Side-chain edits in a nanobody designed against a DUF551 protein

The target was a DUF551 domain-containing protein from Pseudomonadota: MRLKITNIRDQGDLDKERIVMKVESAGNVGEFLLIQSAHLNNAVTNDVYHTYWFPDKSVNVGDFVVLYTKVGKNSEKPFKDVKSHFFYWGKTKTIWDRDDCAAVLMHAPEWESFKTE

The starting nanobody, numbered sequentially along its chain, was: EVQLVESGGGVVQPGGSLRLSCAASGFTLGLYAMYWYRQAAGIERELIASIGVKGGTEYVDSVKGRFTISRDNSENTMYLQMNSLRAEDTGLYYCAKEAGPDPQSSDDPDDLADVWGQGTLVTVSS

All structures here were computed, and every verdict on binding came from scoring those models, with nothing measured by experiment.

The first trial made the edits Y32→I and D102→R in the starting design, which served as the initial baseline. Y32, in CDR1, had rested against target K22 and F64, while D102, in CDR3, had formed a salt bridge with target R18. The variant was expected to be a far weaker binder and was set aside. It could not be placed on the target reliably, so its contacts were unknown. Facing one arginine with another probably turned attraction into repulsion, although the loss of the aromatic ring may also have mattered.

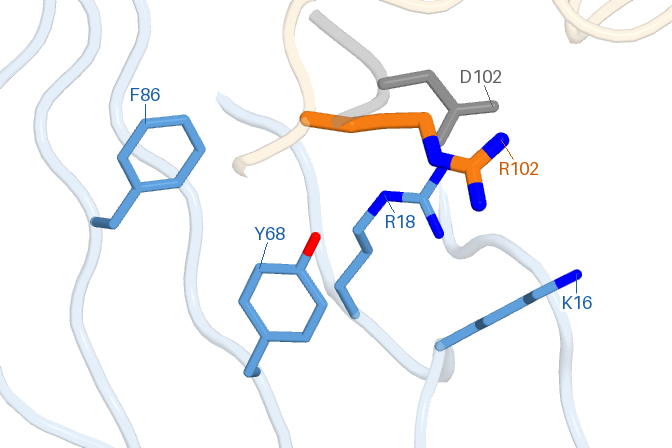
The binder edit D102→R is shown near target K16, R18, Y68 and F86, with the old side chain gray, the new one orange and the target residues blue. Only one of the repeated predictions is pictured each time, with dashes for its possible hydrogen bonds; the text counts only contacts that most of the models share.

The second trial paired L31→Y with D102→E. L31 had lain against target E24 and hydrogen-bonded through its backbone to target K22, and D102 had been the partner of target R18. The modelled interaction became much weaker, and neither edit was kept. No dependable arrangement emerged. Because glutamate preserves the negative charge, the cause was more likely its extra length, the bulk of the tyrosine, or both.

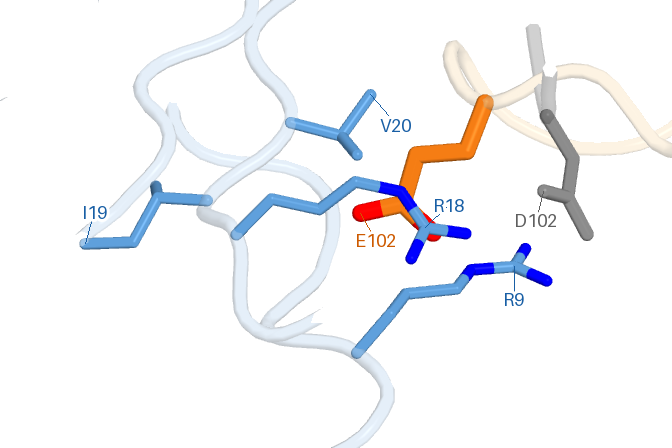
D102→E is shown with target R9, R18, I19 and V20, the variant overlaid on the baseline's pose.

Next came L31→Q and V53→A. L31 had adjoined target K22 and E24, while V53, in CDR2, had touched target V82 and made a backbone hydrogen bond to target D81. The pair was predicted to diminish binding greatly, so the baseline stood. The binding geometry was uncertain. Both edits removed nonpolar surface, which may have been needed to seat the two loops where their backbones could reach the target.

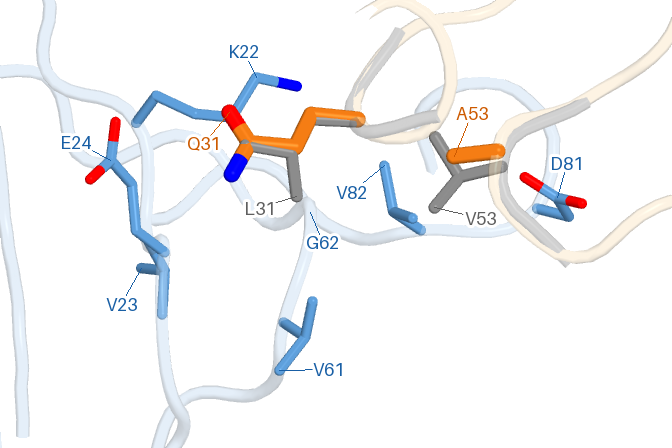
L31→Q and V53→A are superimposed on the baseline's pose beside target K22, E24, D81 and V82.

The fourth trial changed two CDR3 neighbours, D102→L and P103→L. The aspartate had paired with target R18, and the proline had leaned on target F86. This variant was far inferior by the score and was dropped. The model gave no trustworthy view of its contacts. Leucine cannot form a salt bridge, and replacing proline frees the backbone, so either edit could have unsettled this stretch.

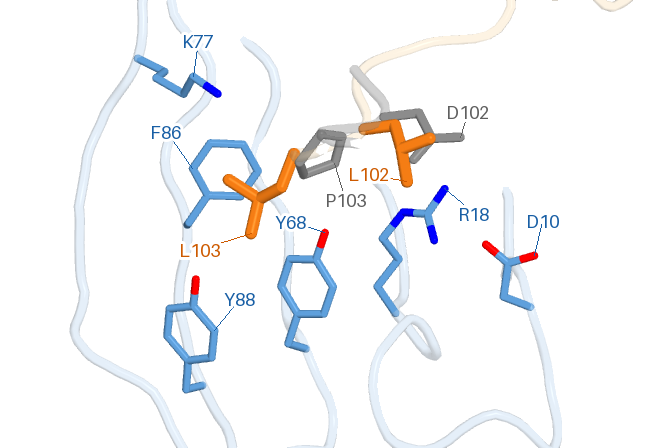
P103→L and D102→L are shown among target residues including R18, Y68, K77 and F86.

The fifth trial combined L31→E, P101→N and D114→W. L31 had sat beside target E24, P101 had nestled among target F64, F79 and S84, and D114 had made a salt bridge with target R9. A far weaker binder was expected, and the baseline was retained. With no credible placement to inspect, three explanations remained open: an acid brought next to another acid, a polar amide set on an aromatic patch, and a lost ion pair.

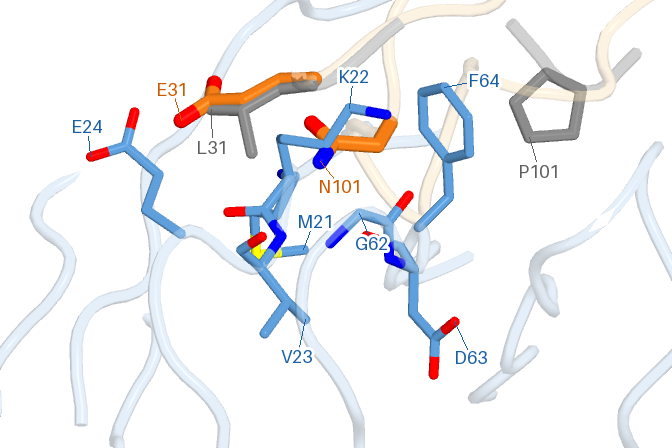
P101→N and L31→E are laid onto the baseline's pose, with target K22, E24, G62 and F64 among the residues drawn.

The sixth trial introduced A99→F, P103→S and Q104→D, all in CDR3. A99 had only grazed target R9, P103 had met target F86, and Q104 had hydrogen-bonded to target D15 and K16. Predicted binding was essentially unchanged, and the edits were not adopted. The new F99 lay against target R9. S103 kept the contact with target F86 and added hydrogen bonds to target Y68 and K77, whereas D104 gave up the glutamine's bonds and merely brushed target K77. Gains and losses may have cancelled.

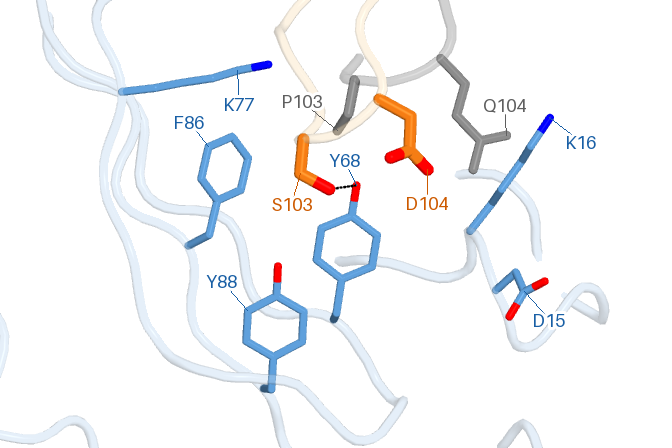
P103→S and Q104→D are shown with target D15, K16, Y68, K77, F86 and Y88.

In the seventh trial the edits were Y35→Q, E98→Y and P103→F. Y35 had touched and hydrogen-bonded to target K80, E98 had paired with target K22 while lying against target F64, and P103 had contacted target F86. The modelled interaction weakened sharply, leaving the baseline in place. The variant's position on the target was unresolved. Removing the acid opposite the lysine was a plausible cause, but its effect could not be separated from those of the other edits.

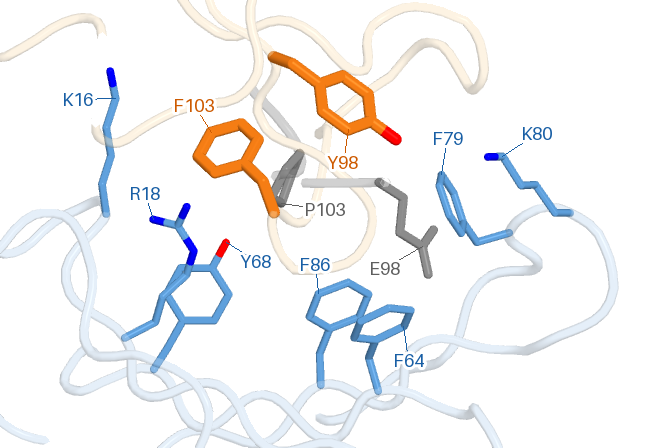
P103→F and E98→Y appear with target residues including F64, Y68, F79, K80 and F86.

The eighth trial brought together Y32→D, Y35→F and A99→I. Y32 had covered target K22 and F64, Y35 had bonded to target K80, and A99 had scarcely reached target R9. The set was predicted to diminish binding and was discarded. Its contacts could not be assigned with confidence. A short, charged aspartate would be a poor substitute for a ring beside target F64, and phenylalanine lacks tyrosine's hydrogen-bonding hydroxyl, so both edits may have contributed.

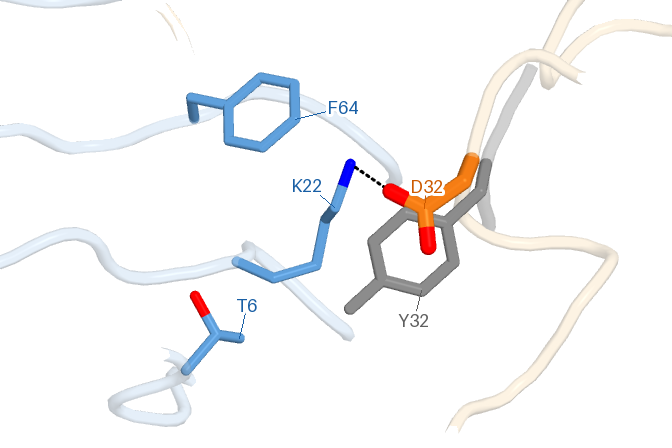
Y32→D is shown with target T6, K22 and F64.

The ninth trial made a single CDR2 edit, G52→S, where the glycine had been in marginal contact with target D81. The variant was about level with the baseline by the score and did not replace it. The serine hydrogen-bonded to target D81, while elsewhere the salt bridge from binder D114 to target R9 disappeared. A small polar side chain apparently fitted here without bringing a net benefit.

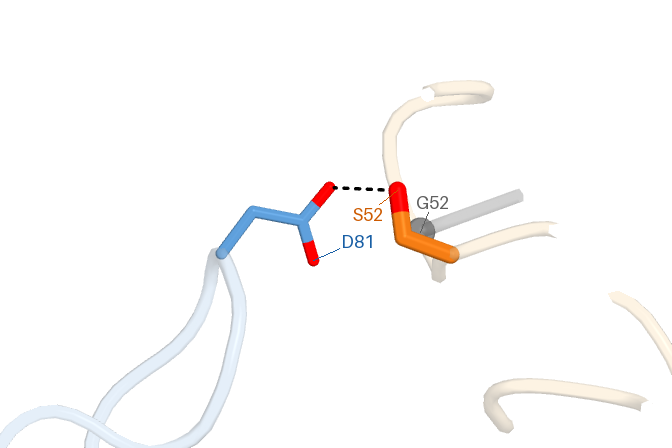
G52→S is shown beside target D81.

The tenth trial joined G56→T to Q104→D. G56, in CDR2, had sat at the fringe of target D81, and Q104 had bonded to target D15 and K16. This variant was expected to be a stronger binder and became the baseline. T56 pressed against target D81 and hydrogen-bonded to it, and D104 formed a salt bridge with target K16, though binder D114 again lost its link to target R9. Either new pairing could explain the gain. Q104→D had not formed that bridge in the sixth trial, so its role seemed to depend on the accompanying edits.

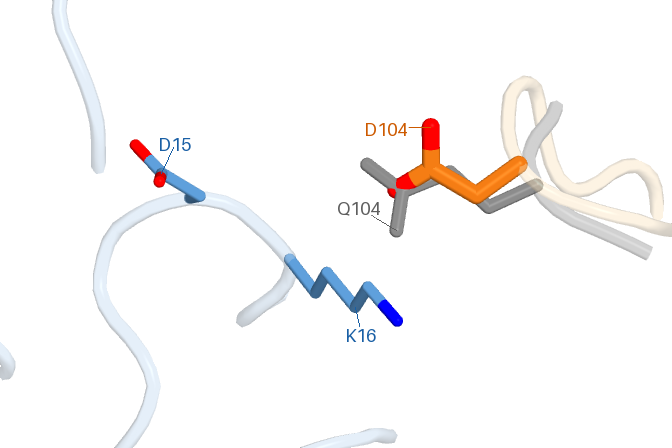
Q104→D is shown with target D15 and K16.

On this baseline, the eleventh trial made Y32→Q and E98→W. Both original residues had contacted target K22 and F64, with E98 holding the lysine in a salt bridge. The result was far inferior by the score and was not kept. Q32 made only glancing contact with target F64, and W98 lay against target F79. Binder D102 and D104 lost their bridges to target R18 and K16, although binder P103 and D114 regained contact with target F86 and R9. The ring and the acid together probably suited a site offering an aromatic face beside a positive charge.

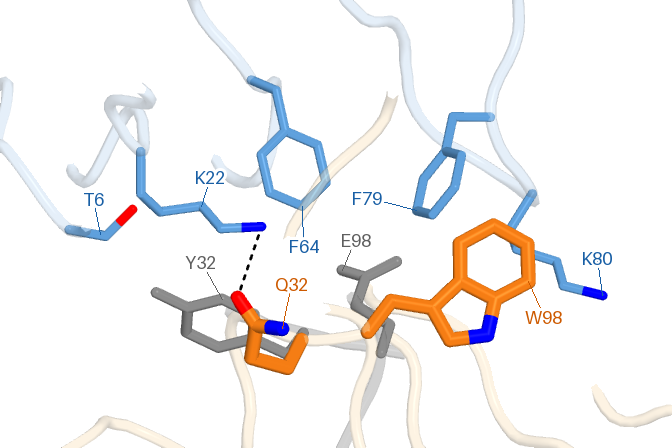
E98→W and Y32→Q are shown with target T6, K22, F64, F79 and K80.

The twelfth trial tested P101→L alone. The proline had occupied the patch formed by target F64, F79 and S84. The edit was predicted to diminish binding severely, and proline stayed. The nanobody adopted a different pose, in which L101 only skimmed target K77 and F79. Since leucine is also nonpolar, the position seemed to need proline's compact ring or its restraint on the backbone.

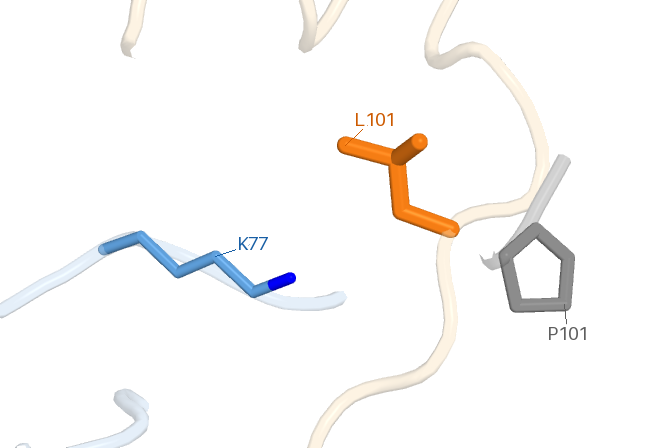
P101→L is shown near target K77, with the earlier binder overlaid on the variant's pose.

The thirteenth trial altered CDR2 with G52→N, V53→I and K54→D. G52 had lightly touched target D81, V53 had fitted against target G62 and V82, and both V53 and K54 had made backbone hydrogen bonds to target D81. The modelled interaction grew far weaker, so the baseline held. No reliable complex was obtained. An aspartate at binder position 54 could have repelled target D81, and the larger residues at 52 and 53 could have crowded the turn.

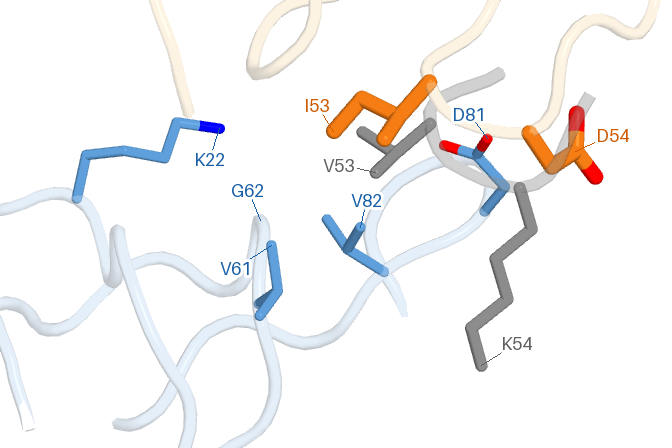
V53→I and K54→D are shown with target K22, V61, G62, D81 and V82.

The fourteenth trial comprised A33→I, P103→M and L112→W. In the baseline, A33 had made faint contact with target K80, P103 had rested on target Y68, and L112 had lacked a consistent partner. These edits were predicted to boost binding, and all three entered the baseline. I33 reached target F79 and K80, M103 lay along target R18 with a backbone hydrogen bond to target K77, and W112 just grazed target R9. Binder P101 also resettled, leaving target F64 for K77 and bonding through its backbone to target S84. Larger nonpolar side chains probably filled spare room, though no single edit could be credited.

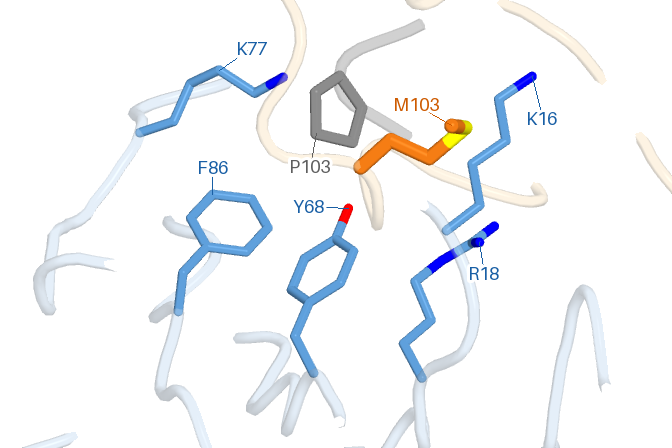
P103→M is shown with target K16, R18, Y68, K77 and F86.

The fifteenth trial made E58→K and G100→S. E58, in CDR2, had formed a salt bridge with target K80, and G100, in CDR3, had hovered at the edge of target F64 and F79. The variant was expected to be a much weaker binder and was rejected. K58 found no lasting partner, while S100 made a backbone hydrogen bond to target K77. The pose shifted, taking binder L31 and Y32 off target K22. Reversing the charge opposite a lysine was a likely cause, but the serine may also have redirected CDR3.

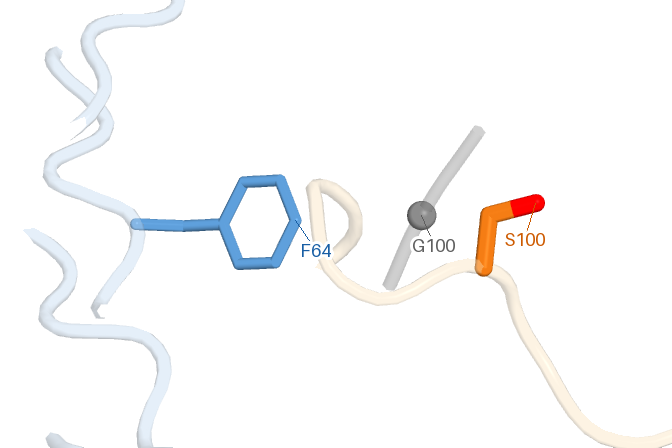
G100→S is shown beside target F64.

The sixteenth trial made G100→P alone, replacing the same glycine that had hardly engaged target F64 and F79. The modelled interaction became far stronger, and the edit was kept. P100 settled against target N7 and V20. Binder Y32 gained contact with target F64, and binder I33 with target V82. Binder P101 traded its backbone bond to target S84 for one to target R18 and withdrew from target K77 and F79. Proline probably both covered open strand surface and fixed the loop in a suitable shape, which glycine and serine would do less well.

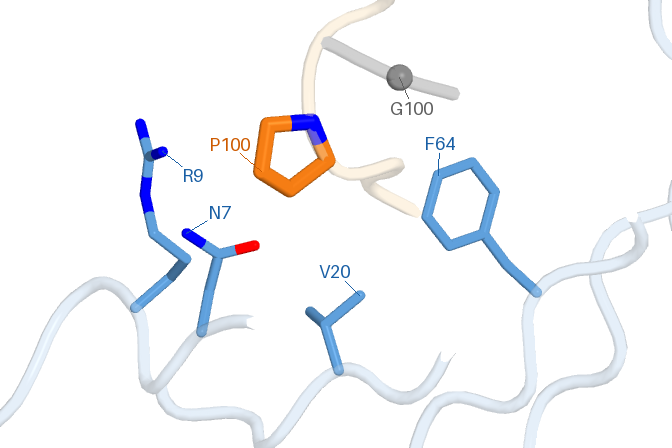
G100→P is shown with target N7, R9, V20 and F64.

The best design overall carried A33→I, G56→T, G100→P, P103→M, Q104→D and L112→W. It was far superior to the start by the score, and its interface was modelled with confidence. Its sequence was: EVQLVESGGGVVQPGGSLRLSCAASGFTLGLYIMYWYRQAAGIERELIASIGVKGTTEYVDSVKGRFTISRDNSENTMYLQMNSLRAEDTGLYYCAKEAPPDMDSSDDPDDWADVWGQGTLVTVSS

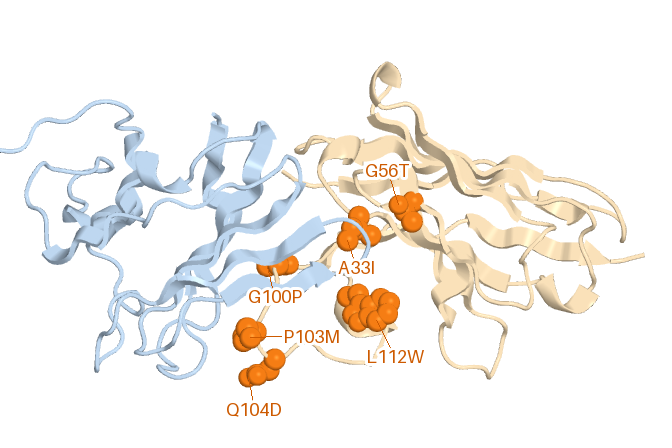
The whole final complex is shown with the target pale blue, the binder pale orange and the side chains that differ from the start as orange spheres.

Taken together, the predictions favored nonpolar side chains over the target's strands. The clearest cases, each tested alone, were proline at binder position 100, against target N7 and V20, and proline at 101, against target F64 and S84. Support for the other nonpolar residues came from grouped edits. In the final model, binder I33 and W112 both lay against target F79 and K80, binder M103 against target Y68 and F86, and binder L31 and Y32 beside target K22, with the tyrosine ring also on target F64.

Around these contacts, the predictions favored acids facing the target's basic residues: binder E98 opposite K22, E58 opposite K80 and D102 near R18. They also favored a CDR2 turn that surrounded target D81 with hydrogen bonds, with valine at binder position 53 and threonine at 56. The salt bridge from binder D114 appeared dispensable, and the value of binder D104 remained uncertain, since it ended near the like-charged target D15. The changes to avoid, by these predictions, were leucine at binder position 101 and, on the less direct evidence of combined edits, charge reversals at 54, 58 or 102, removal of the ring at 32 or the acid at 98, and the substitutions tried at 31 and 53.